The target is a LysR substrate binding domain-containing protein from Actinomycetes.

Target sequence: MDAAEADALVEPLTTLVSAFSHRHPGVSVAIKAAFTSRDVIDMVRTGAVELGLLASAGPVPHKEVVSHALGRQRFVLMVPADRPFADRTGVECQELAGQRLIVGQPGTGMRAYVDALREQGIEFTVAAETEHRVSLMPLVLAGVGLAVVTDSWRDVARRLGARVLDIDPETTLDIALVSRRGILSPAAAAFVTAATSAAISAANG

Starting minibinder sequence: SREIRDRAFRSLLRFGRRIARRGYRVRTLEYPFDDDEILAVLVWDADGELVGVFVTDDRGELFVLIFSEEFREVVNQ

Predicted complex (target, then binder):
């Protein structure tokens, strides 16, 4: 079974594969990287992969593709321990003006969020651009800049001494697996079932 | 695998100690991220400027950011 992941902002495909592999050790999963949500949709449409993982600001508008909801994530601000915004639990998005931000590559959801702020006239300095989200935590802790991340980072960030602030207005992303219309293979159907079961458990916990 | 991770972590920690002996300030961070254990090594020069960030994971992949050409020469040795 081939699966593609575009911009693993929120729930990396490795987490889903781990849950699936524990329940179905006889099924192999091949993961293909994609740069954009459109690339993932095209790979699913053309049959290059059977499943895609997307994060989107709205419904997936494609006649040949069906989505299986996994949950929602929201953008939050990860900051160093002492400043800026000491003793705050939230900021208005306008307060990002004048800040130094660490951003992702174009075509990623983190990058799209901060680009939208700039289009609204909220001017910030790009302190660093990184291809790999694993670098965001060390860079914030080292004082390079602030980072817009998803709220799933909250516990790890706090443990390492960073702070996480809510951003008003709230921006959410819908996380979904997508497939072509029609009957899924038994392996893909089992994967979707496992992934949606894991998402329900995480939301209730 | 665990063996691959342990080898990568040891290699990066040894690198960090070598860099520290050359007069750089080095900090290590170890933390969970998704299903992986992450090791990061942060490097500052004598002036307190961040010059490098090195991150490895359970698969032994190495992600490197270098902010100083002088430090890049040190790393390439």
């Amino acid at each position: 079974m081939d699966a593609a992941e575009a911009d693993a902002l929120v729930e990396p495909l490795t987490t889903l594969v781990s849950a699936f592999s524990h329940r179905h050790p006889g099924v192999s999963v091949a993961i293909k990287a994609a740069f954009t949500s459109r690339d993932v949709i095209d790979m699913v449409r053309t049959g290059a992969v059977e499943l895609g993982l997307l994060a989107s600001a709205g419904p997936v508008p494609h006649k040949e593709v069906v989505s299986h909801a996994l949950g929602r994530q929201r953008f939050v601000l990860m900051v160093p321990a002492d400043r800026p915004f000491a003793d705050r639990t939230g900021v208005e998005c306008q307060e990002l003006a004048g800040q130094r931000l660490i951003v992702g590559q174009p075509g990623t959801g983190m990058r799209a969020y901060v680009d939208a702020l700039r289009e609204q006239g909220i001017e910030f300095t790009v302190a660093a651009e990184t291809e790999h989200r694993v670098s965001l935590m060390p860079l914030v802790l080292a004082g390079v800049g602030l980072a817009v991340v998803t709220d799933s980072w909250r516990d790890v960030a706090r443990r390492l001494g960073a702070r996480v602030l809510d951003i008003d207005p709230e921006t959410t992303l819908d996380i979904a697996l997508v497939s072509r219309r029609g009957i899924l293979s038994p392996a893909a159907a089992a994967f979707v079932t496992a992934a949606t079961s894991a998402a329900i458990s995480a939301a209730n916990g | 695998s665990r063996e691959i991770r342990d080898r990568a972590f040891r290699s990066l920690l040894r690198f960090g100690r070598r860099i520290a002996r050359r007069g750089y300030r080095v900090r290590t961070l170890e933390y969970p991220f998704d299903d992986d254990e992450i090791l990061a090594v942060l490097v500052w020069d004598a002036d307190g400027e961040l010059v490098g960030v090195f991150v490895t994971d359970d698969r032994g992949e190495l992600f490197v950011l270098i902010f100083s050409e002088e430090f890049r020469e040190v790393v390439n040795q």

All structures and effects described here come from a prediction model, not from measurement, and real binding may differ.

The first design makes the binder mutations F33D and L42N, which are computed to be negative for binding against the starting sequence. There, Phe33 on strand 1 lies against the target's Val134 and Trp153, and Leu42 on strand 2 against its Pro138. The variant cannot be placed reliably on the target. Polar groups probably suit these nonpolar surfaces poorly, though neither mutation is isolated.

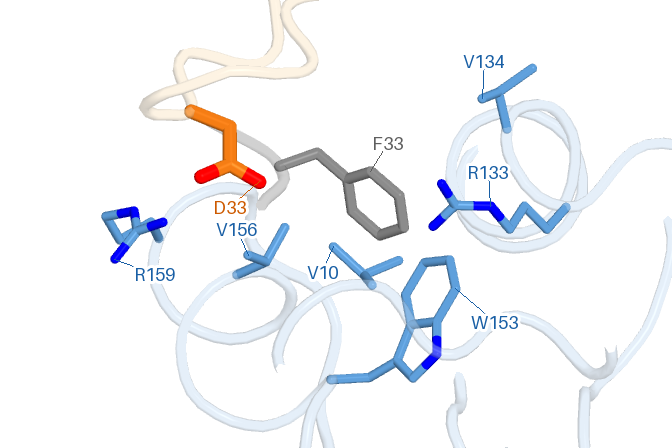
F33D near target Arg133, Val134 and Trp153, with the old side chain gray, the new one orange and target residues blue. Throughout, dashed lines are the polar contacts of just the one model drawn; the text goes by what most predictions agree on, which may be fewer bonds.

For the F33E and A40W variant, predicted affinity declines from that of the parent sequence, meaning the best design so far. Again a charge replaces the binder's Phe33 ring, while Ala40, on strand 2 against target Pro138, becomes much bulkier. Lost hydrophobic contact or crowding could be responsible, but the modelled complex is too uncertain to tell.

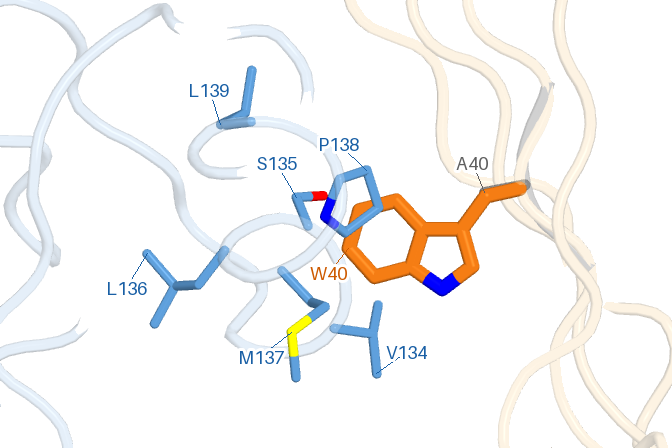
A40W laid onto the parent's pose, near target Val134, Pro138 and Leu139.

Carrying Y31K and L50Y, the binder is expected to interact more weakly than the parent sequence. Its Tyr31, on strand 1, hydrogen bonds to the backbone of target Val134 and contacts Met137, Pro138, Val156 and Leu160, while its loop residue Leu50 meets target Ala142. The variant has no dependable placement. Lysine may replace that broad aromatic contact poorly, but either mutation could contribute.

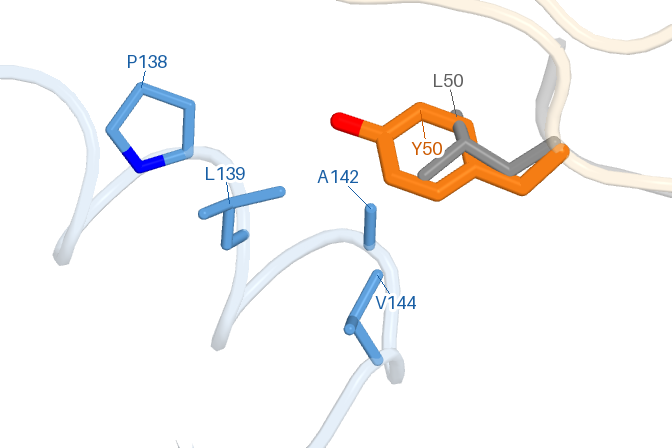
L50Y laid onto the parent's pose, near target Ala142 and Val144.

Compared with the parent sequence, L65I is computed to be flat for binding. Both isomers rest on target Leu139 from strand 4, as suits a conservative exchange. Binder Ile38 and Leu42 pick up target Val134 and Ala142, respectively, without evident benefit, and leucine stays.

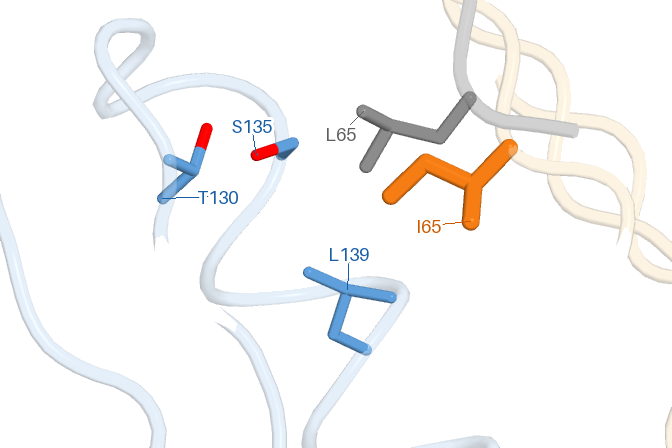
L65I beside target Thr130, Ser135 and Leu139.

With F33N and V55T, modelled affinity falls. The binder's Phe33 and its strand 3 residue Val55 both cover target Val134, and both replacements are more polar. The new contacts are uncertain, but the result suggests that even uncharged polar groups can be costly around this patch.

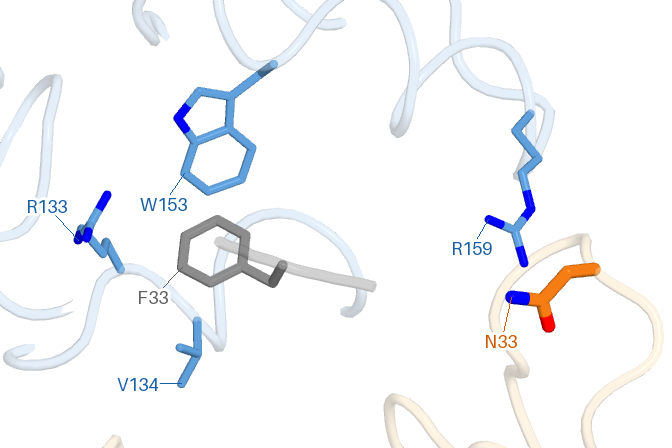
F33N near target Arg133, Val134, Trp153 and Arg159.

The E30Y design forms a predicted interaction that about matches the parent's. Binder Glu30, on strand 1, only grazes target Leu160, so there may be little to lose. The model gives no trustworthy position for the tyrosine, and the mutation is not kept.

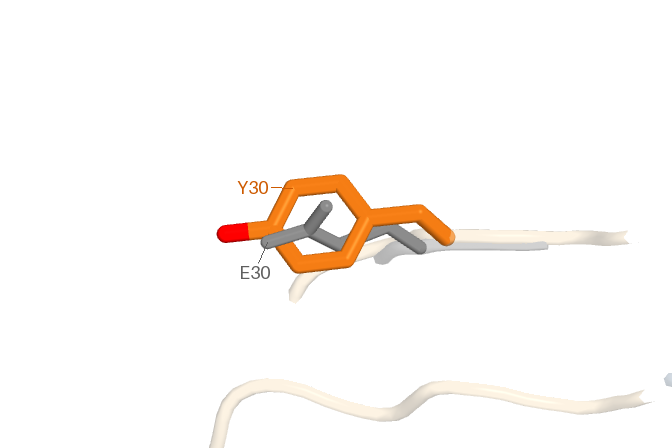
E30Y, with no target residue close enough to draw.

Together, Y31W and D35P are computed to be unfavorable for binding. Tryptophan enlarges the binder's Tyr31 ring and removes its hydroxyl, while proline restricts the loop where Asp35 brushes target Thr15 and Ser18. Without a reliable complex, the cause stays open. The starting sequence remains the parent.

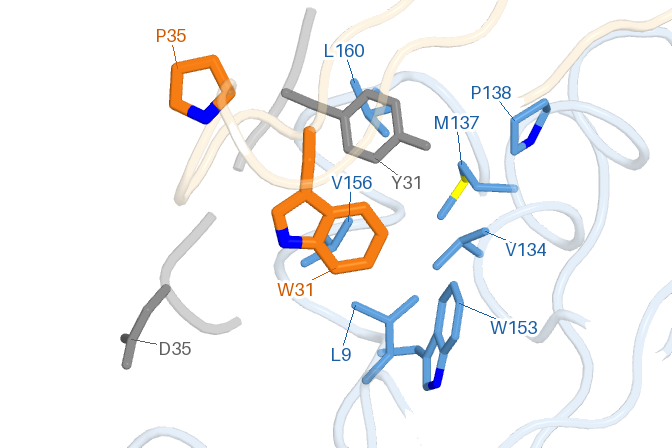
Y31W and D35P, with target residues including Val134, Met137, Pro138 and Leu160.

For the I38V and F63L variant, predicted affinity improves. On binder strand 2, Ile38 has no consistent partner, whereas Val38 sits against target Val134. On strand 4, Phe63 presses on target His132 and Val134, whereas Leu63 only skims His132 and Ser135. Binder Arg27 also gains a hydrogen bond to the backbone of target Leu160, and binder Leu29 reaches Pro138 and Leu141. Smaller side chains may let the sheet settle better, although neither mutation can be credited alone. Both enter the parent sequence.

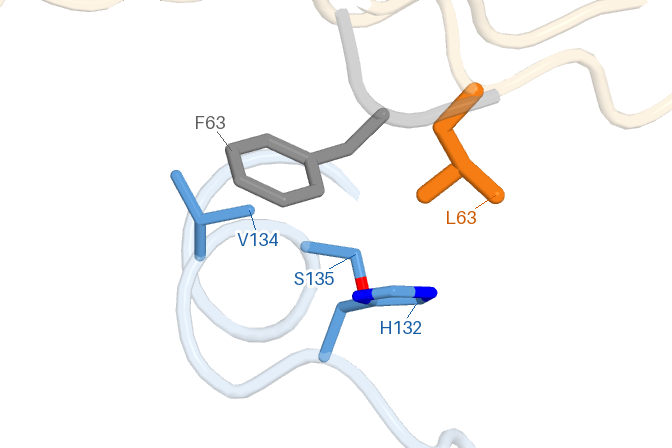
F63L beside target His132, Val134 and Ser135.

Carrying L50P, the binder is predicted to hold the target far more strongly than this new parent does. Leu50 contacts only target Ala142, while Pro50 also reaches Val144. Binder Trp44 gains a hydrogen bond to the Ala142 backbone, and binder Leu42 and Phe67 gain packing against target Leu141 and Leu139, respectively. Binder Leu29 loses target Pro138, and binder Tyr31 loses Met137. Proline limits backbone motion and plausibly holds the loop in a shape that positions its neighbors well. It is carried forward.

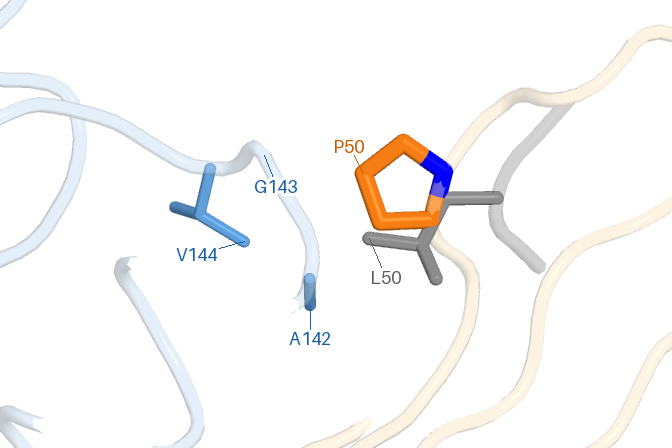
L50P beside target Ala142, Gly143 and Val144.

Against the updated parent sequence, E30M is computed to be neutral for binding and is left out. Methionine, like glutamate, makes only glancing contact with target Leu160, which suggests that this position is peripheral.

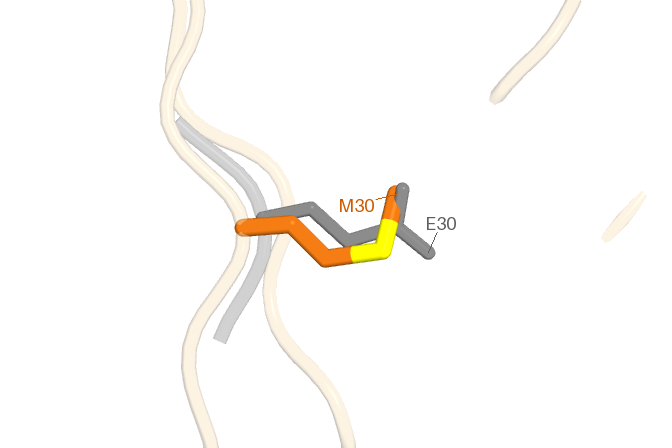
E30M, with no target residue near enough to show.

For the R27Y design, expected affinity drops. Binder Arg27, on strand 1, hydrogen bonds to the backbone of target Leu160, whereas tyrosine finds no lasting contact. Arginine's long, flexible donor side chain probably reaches that backbone more easily. A new contact between binder Val55 and target Pro138 apparently does not compensate, so Arg27 stays.

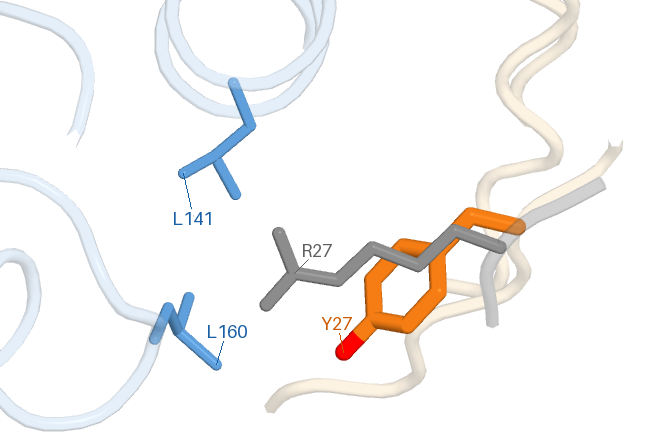
R27Y near target Leu141 and Leu160.

With W44V, the modelled interaction is far weaker than the parent's. Binder Trp44, on strand 2, both lies against target Ala142 and hydrogen bonds to its backbone. Valine hardly reaches that residue and has no side-chain donor. Tryptophan is retained, and its value likely comes from combining a broad ring with an indole NH.

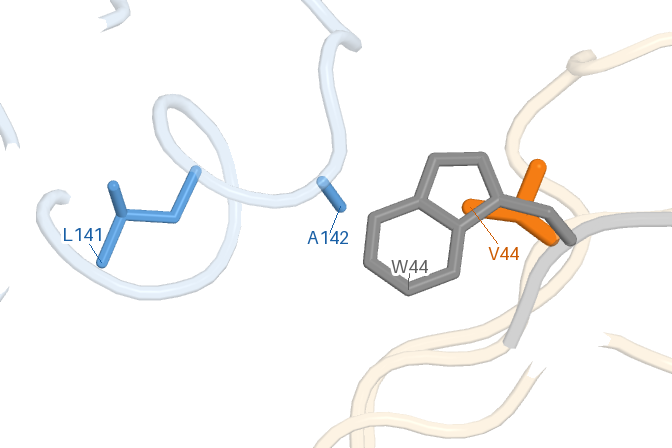
W44V beside target Leu141 and Ala142.

The pair P50Q and V55S is computed to be strongly negative for binding. In the parent, binder Pro50 meets target Ala142 and Val144, and binder Val55 meets Val134, but the variant's arrangement is unresolved. A looser loop and lost nonpolar surface are both plausible causes.

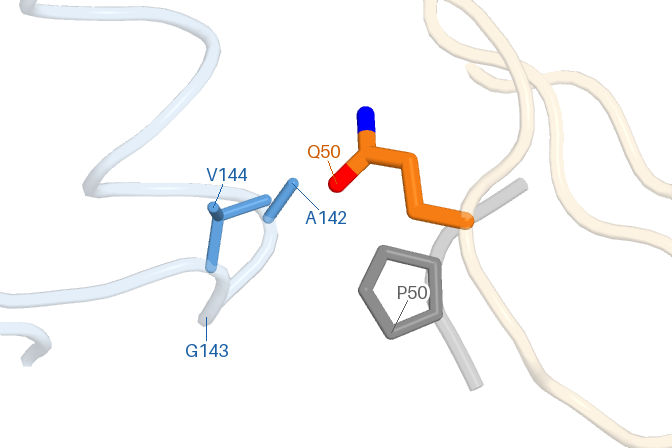
P50Q near target Ala142, Gly143 and Val144.

For the R14E and P50L variant, predicted affinity declines sharply. Position 14, on binder helix 1, has no regular target contact with either side chain. Restoring Leu50 keeps target Ala142 but gives up Val144, along with the binder's Trp44 hydrogen bond and the contacts of its Leu42 and Phe67 with target Leu141 and Leu139. This mirrors L50P, so losing proline is the likelier cause, although R14E is not tested alone. The parent sequence stands.

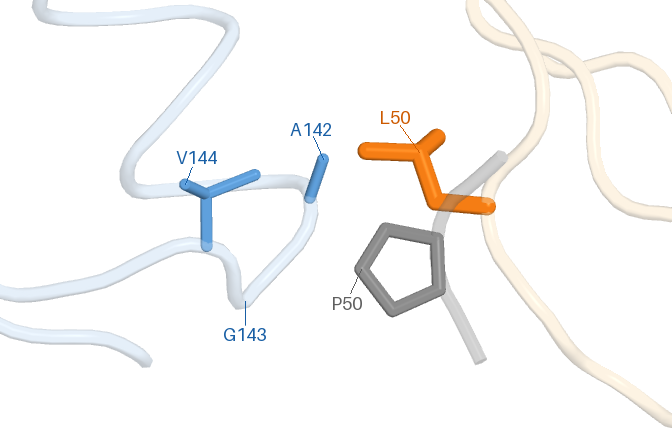
P50L beside target Ala142, Gly143 and Val144.

Carrying L65Y, the binder forms a stronger predicted interaction than the parent sequence. Tyr65 preserves leucine's contact with target Leu139, and adds both packing and hydrogen bonds with Thr130 and Ser135. Elsewhere, binder Val55 gains target Pro138, binder Leu29 loses Leu141, and binder Tyr31 loses Pro138 and its bond to the Val134 backbone. Tyrosine seems to suit this partly polar site because it offers a hydroxyl that leucine and isoleucine lack. The mutation joins the parent sequence.

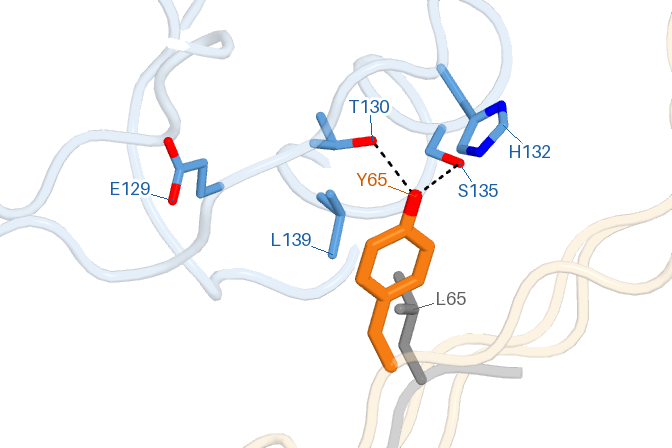
L65Y among target Thr130, Ser135 and Leu139.

Relative to that parent, D34E leaves computed binding about level and is not adopted. Either acid in this binder loop forms a salt bridge with target Arg133, so the extra length appears tolerated. A new hydrogen bond from binder Asp35 to target Ser18 brings no clear advantage.

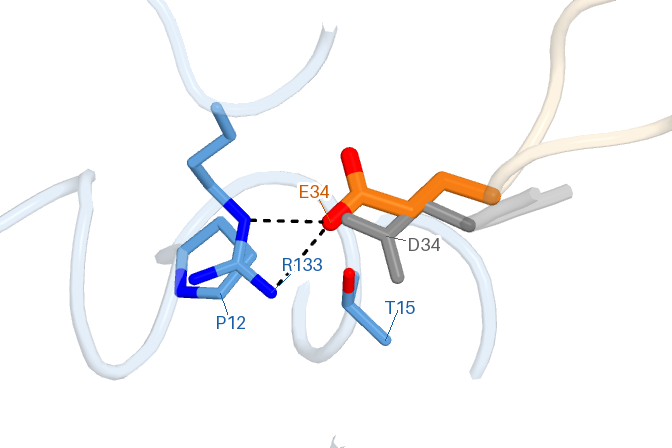
D34E near target Pro12, Thr15 and Arg133.

For the L42F and R59K design, predicted affinity holds steady. Binder Phe42 covers target Pro138, Leu141 and Ala142 just as leucine does, and loop position 59 has no persistent target contact as arginine or lysine. Binder Asp35 again bonds to target Ser18. Neither mutation is kept.

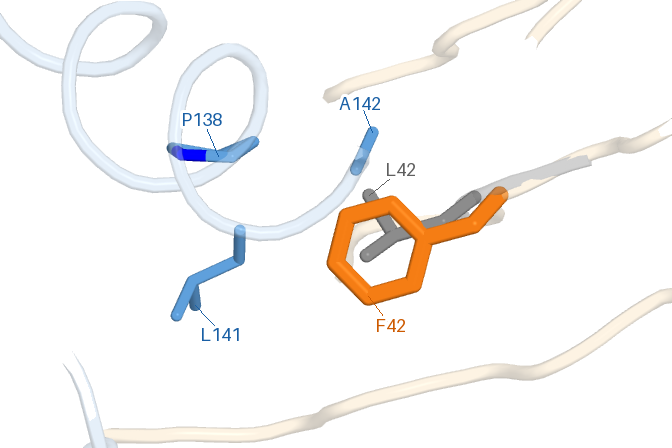
L42F beside target Pro138, Leu141 and Ala142.

The best design overall carries I38V, L50P, F63L and L65Y. Its interface is modelled with confidence, and it is predicted to bind far better than the starting sequence.

Final sequence: SREIRDRAFRSLLRFGRRIARRGYRVRTLEYPFDDDEVLAVLVWDADGEPVGVFVTDDRGELLVYIFSEEFREVVNQ

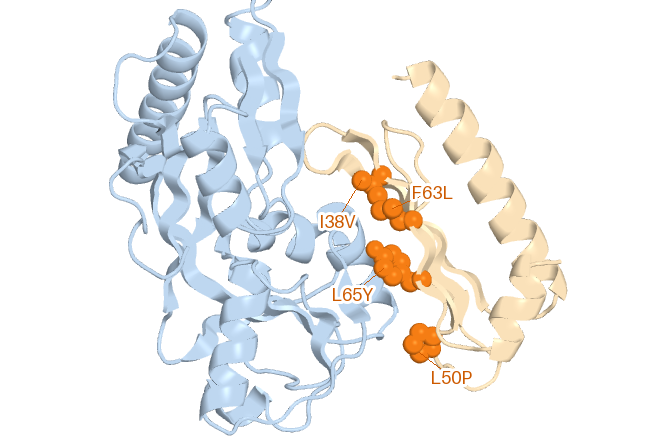
The final complex, with the target pale blue, the binder pale orange and the side chains of I38V, L50P, F63L and L65Y as orange spheres.

For this target, the predictions favor a largely nonpolar sheet face laid over the helix bearing Val134, Pro138, Leu139 and Ala142. Binder Val38, Ala40, Leu42, Val53 and Val55 supply that face, with Phe67 alongside and room for phenylalanine at 42. Binder Phe33 and Tyr31 extend it with aromatic rings toward target Trp153, Val156 and Leu160. The smaller Val38 and Leu63 are favored as a pair.

Around this core, the predictions most strongly favor binder Pro50 beside target Ala142 and Val144, and binder Trp44 bonding to the Ala142 backbone. They also prefer a tyrosine at 65 to reach target Thr130 and Ser135, and arginine over tyrosine at 27. Either acid at binder position 34 can pair with target Arg133, while changes at 30 offer little. The predictions argue against shrinking binder Trp44 or replacing Pro50. Less certainly, because the evidence comes from paired mutations, they also discourage polar residues at binder positions 33, 42 and 55, a bulky residue at 40, proline at 35 and the replacement of Tyr31.